The target is Lspi_0812, a UPF0235 family protein from Legionella. Its site spans basic loops, a helical face mixing hydrophobic and charged side chains, and the C-terminal helix and tail.

Target sequence: MPDTINYSISVPKVSYQPWLERFPDYLQLTLRVKPASRVNALFIDNANRLQLTLKAKPQDGKANKMLIVYLAKLLRLTQKQVIITAGLQARDKKVRLLVPGVMQEALVNALYECILIQSP

Starting antibody Fv: VH: QVQLQQSGPRLVRPSQTLSLTCAISGDSITRRGVSWSWIRQSPSRGLEWLGRTKVGSYQRNDYAVSVKSRITVNPDTSRNQFTLQLNSVTPEDTALYYCARVTVRGSELSFVFDYWGQGTLVTVSS VL: QSALTQPASVSGSPGQSITISCTGTSSDIEEIYVDSWYQQHPDKAPKVLLYEDNKRISGVSSRFSGSKSGNTASLTISGLQAEDQADYHCSSSSSPFDWVFGGGTKLTVL

Here is the predicted structure of the unmutated complex.
């Protein structure tokens, strides 16, 4: 059975996000990646950077593979729609989410719903 | 004080749909930073997470692979409750079913089931 | 078959300390780490004791402590009391939608 994301008619007003760029055929994320973590999770840190923790160890491309698998699962995309375009060996990575323009706002909303908020 | 109160039938025939309700008091189903889960417990499999719903500007549901083809979790914000539906049940679905609230805690992002319903023993039998 | 392995039972006498272990699986890609412990008395729902290895939920006695070595976590109950007789479950979460529980350990207070 497919997982579906329910969308509302109202679309949240989008504020500036330094980690998000929009292009005609894709969205681009700037991710700060922390491998060898206890959990796969997406959150925004105190410097307003989009952080991705990954359980995978950093060596042999394992973290990059898990990044693709996890983001594809999280955003209900195929793995081929998730491409690391820069920073394969760096803490900050550029990741493209290949989606047509008409679907981009829905994907941004889904992304915001996946960002974790800690309990006070 | 947050409380989760469960209700629903305790006997279900094979091939039918198991349906349970979890009513929330002392909190809102739409509270930011939390989600709402169903978990079951049986002697053979112990505790088993089944699925969750998170209700914010959008609703997001996620389900365990083992039941993904048969499960639906439905929030009802007007009644401050959420339901479990498990289709096409077999005797292997006989278990004690719990609803629970999930919060994220700590710097390592622990997911904690901090409030649980009282449990409902559901028997699947002819 | 759980990815978290616990002993089926442990026992201790009042006033003693006991330890319940929980071991996660390990692979070249990732390790399964225990991050939480739950107590369950008969006919009751589980109650969270610890998260993030050793952090106690508010109201949990300091007699309950946690530690870890590699992918093995330990719950220690010091000053054992009759009311500690219960089932104890470890858990791990790899993501917001990926939970596993250990098989549970029955603690008997003799």
């Amino acid at each position: 059975m497919p997982d579906t994301i329910n969308y509302s008619i109202s679309v949240p007003k989008v504020s500036y996000q330094p980690w998000l760029e929009r292009f005609p055929d894709y969205l681009q994320l700037t991710l700060r990646v922390k491998p060898a973590s206890r959990v796969n999770a997406l959150f925004i840190d105190n410097a307003n950077r989009l952080q991705l923790t990954l359980k995978a160890k950093p060596q042999d491309g394992k973290a990059n593979k898990m990044l693709i698998v996890y983001l594809a699962k999280l955003l209900r995309l195929t793995q081929k729609q998730v491409i690391i375009t820069a920073g394969l060996q760096a803490r900050d990575k550029k990741v493209r989410l290949l989606v047509p323009g008409v679907m981009q706002e829905a994907l941004v909303n889904a992304l915001y719903e996946c960002i974790l908020i800690q309990s006070p | 004080q947050v409380q989760l109160q469960q209700s629903g039938p305790r006997l279900v025939r094979p091939s039918q749909t198991l349906s349970l309700t979890c009513a929330i008091s002392g909190d809102s189903i739409t509270r930011r930073g939390v989600s709402w889960s169903w978990i079951r417990q049986s002697p053979s499999r112990g505790l088993e997470w089944l699925g969750r719903t998170k209700v914010g500007s959008y609703q997001r549901n996620d389900y365990a692979v083992s039941v993904k083809s048969r499960i639906t979790v439905n929030p009802d914000t007007s009644r401050n409750q959420f339901t479990l539906q498990l289709n096409s049940v077999t005797p292997e679905d006989t278990a004690l079913y719990y609803c629970a609230r999930v919060t994220v805690r700590g710097s390592e992002l622990s997911f904690v089931f901090d409030y649980w319903g009282q449990g409902t023993l559901v028997t699947v039998s002819s | 078959q759980s990815a978290l392995t616990q002993p089926a039972s442990v026992s201790g006498s009042p006033g003693q300390s006991i330890t319940i272990s929980c071991t996660g699986t390990s692979s070249d890609i990732e390790e399964i780490y225990v991050d939480s412990w739950y107590q369950q008395h008969p006919d009751k729902a589980p109650k969270v004791l610890l998260y993030e290895d050793n952090k106690r939920i508010s109201g949990v006695s300091s007699r309950f402590s946690g530690s870890k070595s590699g992918n093995t976590a330990s719950l220690t109950i010091s000053g054992l009391q009759a009311e500690d007789q219960a089932d104890y479950h470890c858990s791990s979460s790899s993501s917001p939608f990926d939970w596993v529980f250990g098989g549970g350990t029955k603690l008997t207070v003799l």

Numbering is sequential along each chain and follows no antibody scheme. Initially, the light chain faces target Arg38, Lys55, Lys57 and Tyr70, while the heavy chain reaches Arg76, Glu113 and the tail. All structures and binding effects here come from computation, not experiment.

The first mutant combines heavy-chain S35A/Y58R with light-chain S94D. Ser35 has no steady contact, Tyr58 rests on target Asn109 and Glu113, and Ser94 hydrogen-bonds to target Asn40 and Lys55. Predicted affinity falls sharply. No reliable complex emerges to explain why, and the starting design remains the current lead.

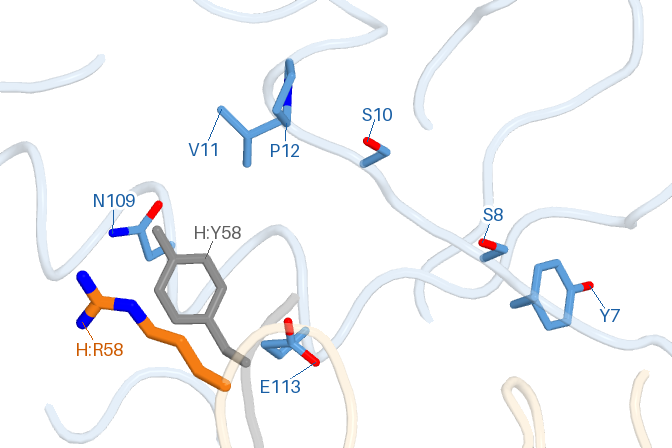
Heavy-chain Y58R, with the old side chain gray, the new one orange, and target residues including Asn109 and Glu113 blue. In every panel, a dashed line is a polar contact in that particular model; the text counts only contacts that most of the models share.

Light-chain P96E replaces a CDR-L3 proline that only grazes target Asn40, Tyr70 and Leu116. Predicted affinity rises, and this becomes the current lead. Glu96 hydrogen-bonds to target Tyr70, probably giving an underused position a polar anchor, though contacts elsewhere also rearrange.

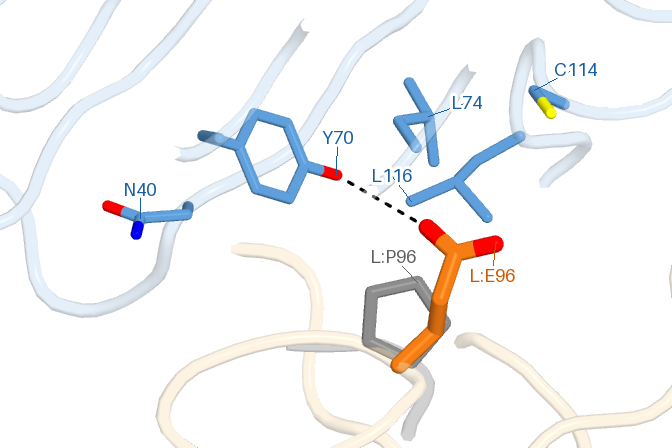
Light-chain P96E beside target Asn40, Tyr70 and Leu116.

Next, heavy-chain V104E joins light-chain S27G/I32V/S94R. Val104 lies against target Gln118 and pairs backbones with Ser119. Light-chain Ser27 bonds to target Lys57, Ile32 brushes target Lys55, and Ser94 holds target Asn40 and Lys55. The set is expected to hurt badly. Without a dependable pose, no single mutation can be blamed.

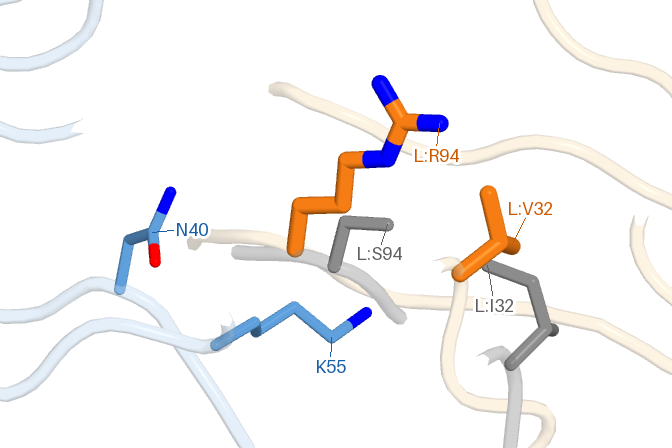
Light-chain I32V/S94R near target Asn40 and Lys55.

Heavy-chain S57R/R105M comes with light-chain S94D/E96G. Ser57 bonds to target Glu113 and Arg105 skims target Ser119, while the light-chain pair bonds to target Asn40, Lys55 and Tyr70. Predicted affinity falls steeply. The antibody shifts: Arg57 keeps only a backbone bond, Asp94 pairs with target Lys73, and Met105 and Gly96 hold nothing steadily. Losing the original CDR-L3 bonds plausibly contributes.

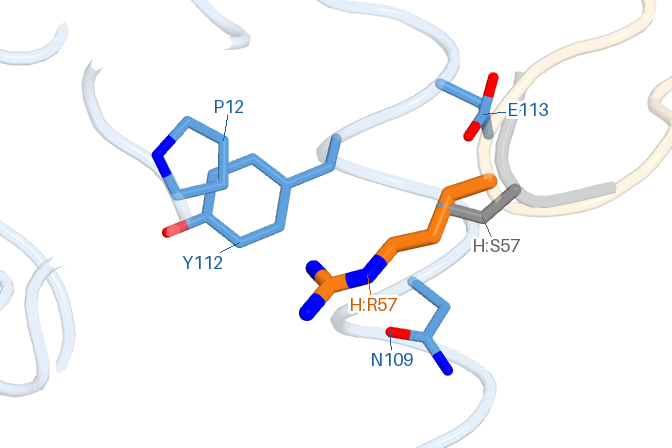
Heavy-chain S57R with target Asn109, Tyr112 and Glu113.

In heavy-chain G33A/L109D plus light-chain Y33D, the old glycine grazes target Ile117, the leucine meets Phe43 and Gln118, and the tyrosine lies against Arg38. A large fall in predicted affinity follows. Ala33 gains packing against target Ile117, but Asp109 retains only target Phe43, and light-chain Asp33 leaves target Arg38. Small carboxylates are probably poor substitutes for these packing surfaces.

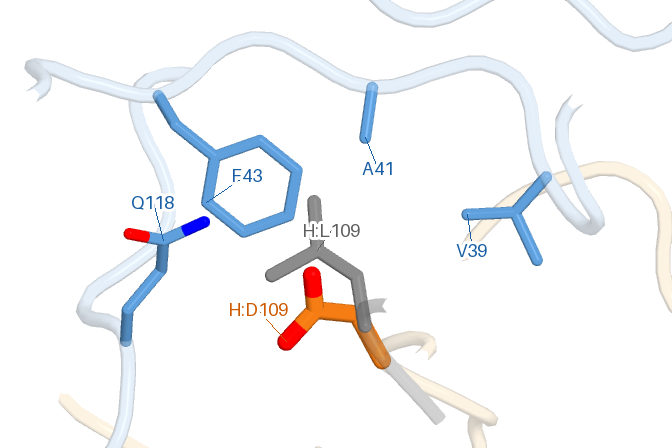
Heavy-chain L109D among target Val39, Ala41, Phe43 and Gln118.

Heavy-chain R32F/R60I is paired with light-chain V34Y. Arg32 bonds to the backbone of target Tyr112 and leans on Ile117; heavy-chain Arg60 bonds to the backbone of target Lys73 and Leu74; light-chain Val34 scarcely reaches target Arg38. Predicted affinity falls far, and no convincing pose forms. The replacements cannot donate the arginines' side-chain hydrogen bonds, which may matter.

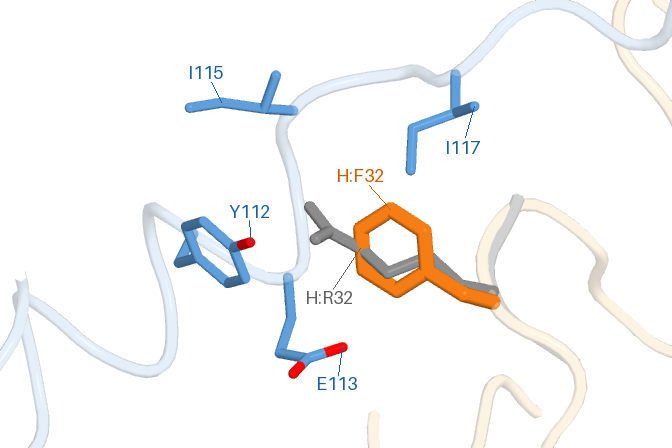
Heavy-chain R32F, overlaid on the earlier pose, near target Tyr112 and Ile117.

Heavy-chain S57Y and light-chain I29E/S95Y alter residues that respectively bond to target Glu113, pair backbones with Lys57 and touch Tyr70. Together they are expected to hurt greatly. Both tyrosines pack against the old partners, but Glu29 loses the backbone pairing, and light-chain Ser94 and Glu96 lose their bonds to target Lys55 and Tyr70. The packing apparently cannot repay these losses.

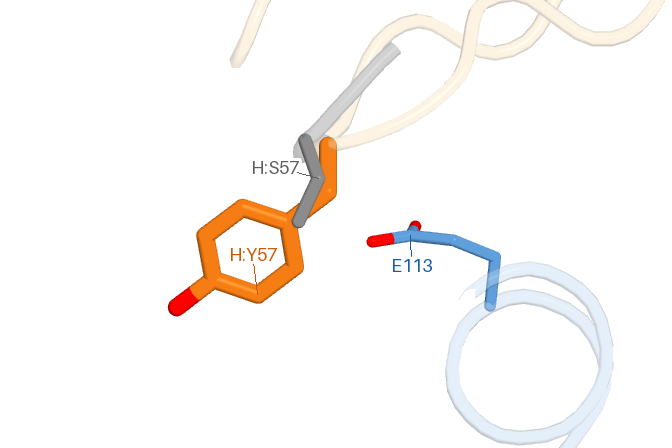
Heavy-chain S57Y beside target Glu113.

Light-chain S94D now appears alone, replacing the serine bonded to target Asn40 and Lys55. Predicted affinity falls. Asp94 keeps the backbone pairing and forms a salt bridge with target Lys55, yet light-chain Glu96 lets go of target Tyr70. Two nearby carboxylates may unsettle the loop, costing more than the bridge earns.

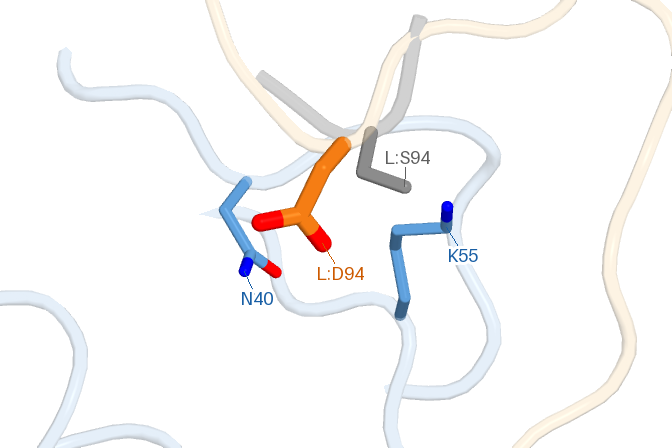
Light-chain S94D with target Asn40 and Lys55.

Another mutant carries heavy-chain R32S/K54V/S57K and light-chain V34W. Arg32 contacts target Tyr112 and Ile117, heavy-chain Lys54 and Ser57 bond to target Glu113, and Val34 brushes target Arg38. Predicted affinity falls heavily. The complex cannot be placed reliably, so weakened bonding around Glu113 is only a guess.

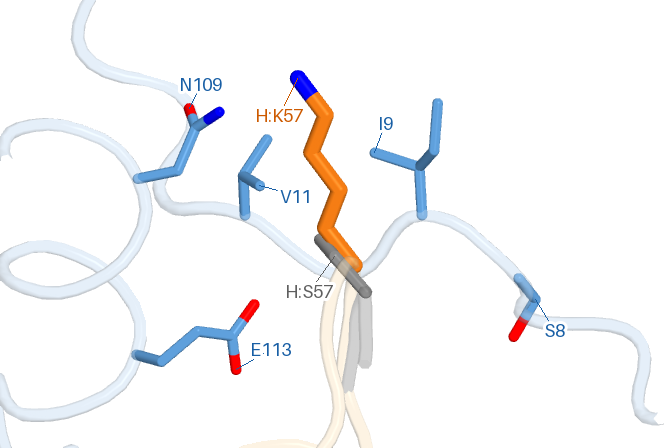
Heavy-chain S57K near target Val11, Asn109 and Glu113.

Light-chain I29Y changes the isoleucine whose backbone pairs with target Lys57. Predicted affinity is essentially unchanged, and the mutation is not kept. Tyr29 preserves the pairing and adds contact with target Lys62, which seems worth little.

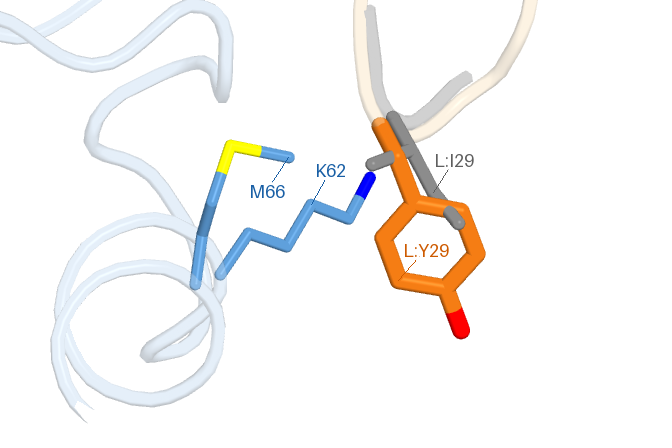
Light-chain I29Y beside target Lys62 and Met66.

Light-chain F97I removes a ring seated on target Tyr70, Lys73 and Leu74. This is expected to hurt. Ile97 reaches only target Lys73, suggesting that a smaller, branched side chain cannot cover this helical face.

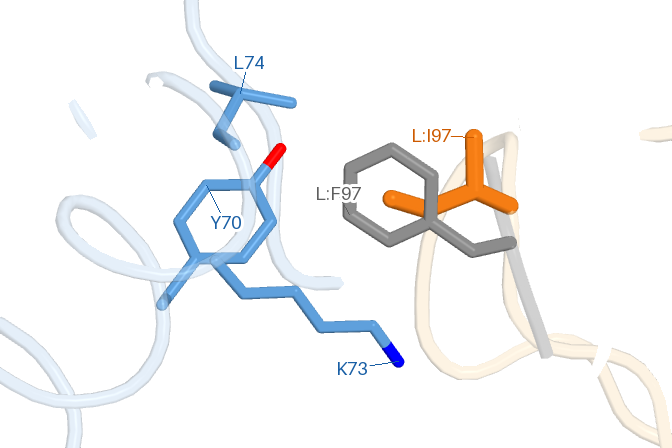
Light-chain F97I against target Tyr70, Lys73 and Leu74.

Heavy-chain F111Q accompanies light-chain S94Q/F97W. Phe111 sits against target Val39 and Leu116; light-chain Ser94 bonds to target Asn40 and Lys55; light-chain Phe97 covers the helical face. Predicted affinity rises, and all three join Glu96 in the current lead. Trp97 spans target Tyr70, Lys73 and Leu74, while light-chain Gln94 keeps serine's bonds and packs along target Lys55. These changes may outweigh the packing lost at heavy-chain Gln111, although none is tested alone.

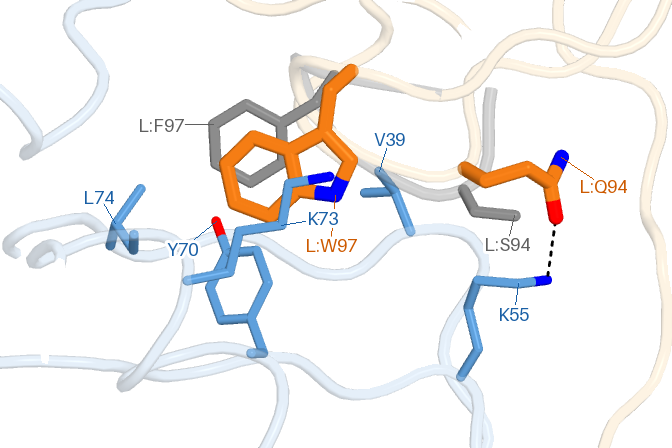
Light-chain S94Q/F97W with target Lys55, Tyr70, Lys73 and Leu74.

Heavy-chain S57K/Y58E/S107R is combined with light-chain E30R. Ser57 bonds to target Glu113, and Tyr58 now spans target Ile5 through Tyr7, Asn109 and Glu113. Heavy-chain Ser107 grazes target Gln118, and light-chain Glu30 meets target Lys55. Here predicted affinity falls. Both arginines keep the old contacts, but Lys57 makes only a backbone bond and Glu58 hardly engages, so lost aromatic packing is a likely contributor.

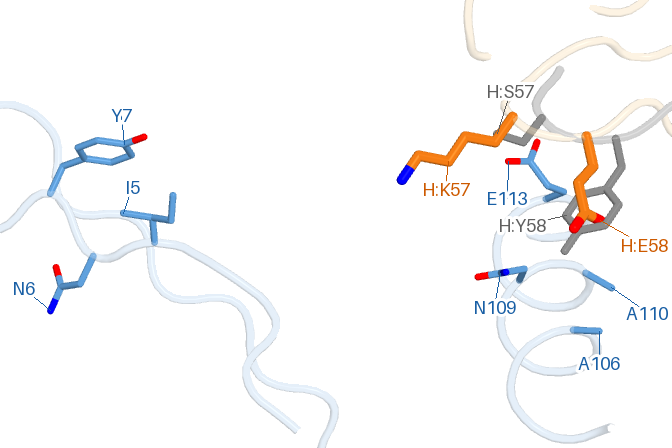
Heavy-chain S57K/Y58E near target Ile5, Tyr7, Asn109 and Glu113.

Heavy-chain Q111E comes with the light-chain reversions Q94S/E96P/W97F. Gln111 skims target Leu116, while the light-chain trio engages target Asn40, Lys55 and the Tyr70 helix. The combination is expected to hurt severely. Glu111 remains marginal and Phe97 still covers the helix, but the hydrogen bonds to target Lys55 and Tyr70 vanish. That loss probably matters, though the added heavy-chain charge may too.

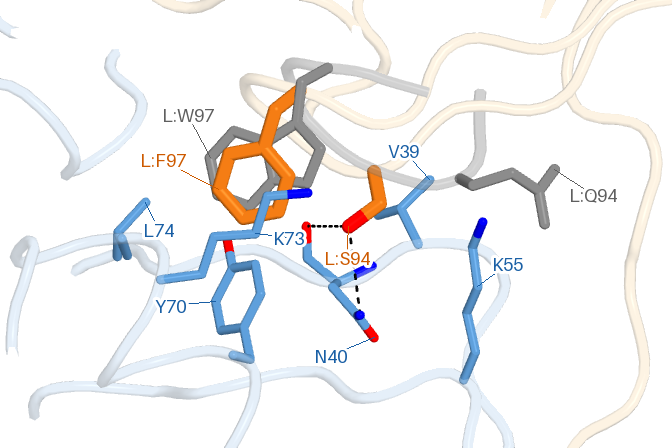
Light-chain Q94S/W97F with target Asn40, Lys55, Tyr70 and Leu74.

Heavy-chain Y58L/R60W/G106T joins light-chain E30D. Tyr58 bridges the target's N-terminal segment and C-terminal helix, Arg60 bonds to the target backbone at Lys73 and Leu74, heavy-chain Gly106 bonds to target Gln118, and Glu30 touches target Lys55. Predicted affinity falls markedly. In a shifted pose, Leu58 and Trp60 settle against target Arg76 and Ala110, while the other two positions lose their partners. The new packing seems to come at the expense of the wider fit.

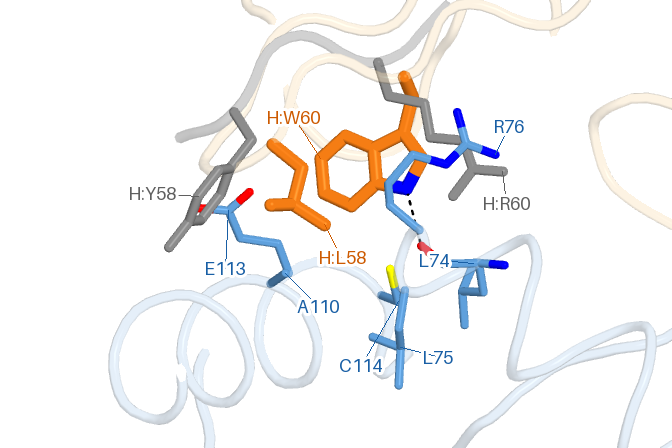
Heavy-chain Y58L/R60W near target Leu74, Arg76 and Ala110, with the old binder overlaid on the new pose.

Heavy-chain S57M/R60Y/L109K is tried with light-chain I57L. Ser57 bonds to target Glu113, Arg60 holds the target backbone close to the like-charged Arg76, and heavy-chain Leu109 contacts target Ala41, Phe43 and Gln118. Light-chain Ile57 has no steady partner. The set is expected to help and is carried forward. Met57 reaches target Val11 and Asn109, and heavy-chain Tyr60 bonds to target Glu113 while packing against Pro2 and Cys114. Heavy-chain Lys109 retains target Phe43, and light-chain Leu57 stays unengaged. Broader CDR-H2 packing may explain the gain; charge relief is less clear, since heavy-chain Arg52 now approaches target Arg76.

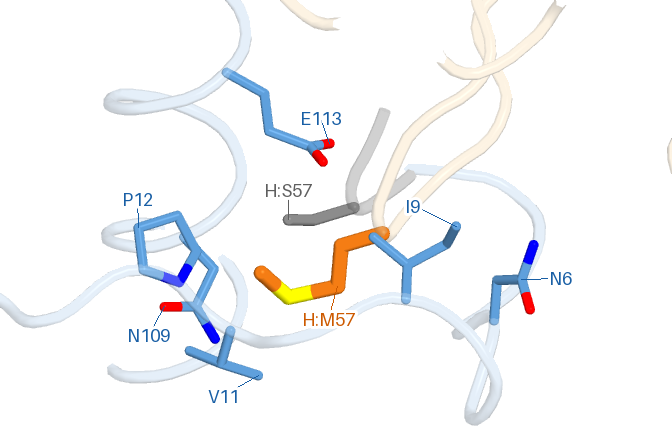
Heavy-chain S57M among target Val11, Asn109 and Glu113.

This mutant is the best overall, with a confidently modelled interface and predicted affinity far above the start. It carries heavy-chain S57M/R60Y/L109K/F111Q and light-chain I57L/S94Q/P96E/F97W.

Final sequence: VH: QVQLQQSGPRLVRPSQTLSLTCAISGDSITRRGVSWSWIRQSPSRGLEWLGRTKVGMYQYNDYAVSVKSRITVNPDTSRNQFTLQLNSVTPEDTALYYCARVTVRGSEKSQVFDYWGQGTLVTVSS VL: QSALTQPASVSGSPGQSITISCTGTSSDIEEIYVDSWYQQHPDKAPKVLLYEDNKRLSGVSSRFSGSKSGNTASLTISGLQAEDQADYHCSSSQSEWDWVFGGGTKLTVL

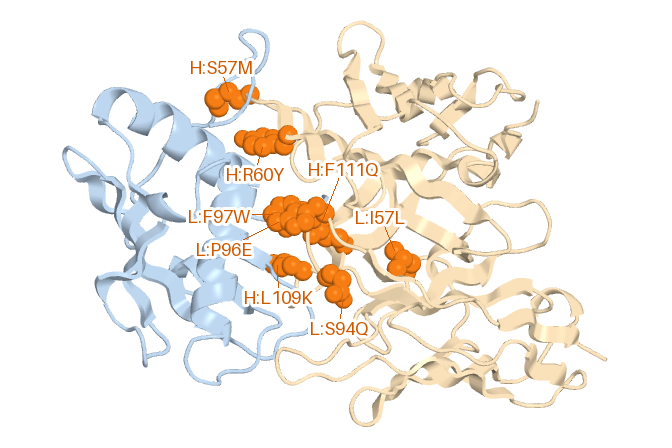
The whole final complex, with the target pale blue, the binder pale orange and the side chains changed from the start as orange spheres.

The predictions favor a CDR-L3 with glutamate at light-chain 96 to bond target Tyr70, a large aromatic at 97 to cover that helix, and a neutral hydrogen-bonding residue at 94 facing target Asn40 and Lys55. Acidic light-chain Glu30, Glu31 and Asp53 complement target Lys55, Lys57 and Arg38. On the heavy chain, they favor Tyr58, flanked by Met57 and Tyr60, across the target's N-terminal segment and C-terminal helix, with Arg32 and Val104 holding the tail, although this evidence comes from combined mutations.

They disfavor aspartate at light-chain 94, a smaller aliphatic at 97, and changes that break the bond to target Tyr70. More tentatively, they argue against acids at heavy-chain packing positions 58, 104 and 109: on this partly basic site, added negative charge is expected to help only where it finds a partner and spares the neighboring fit.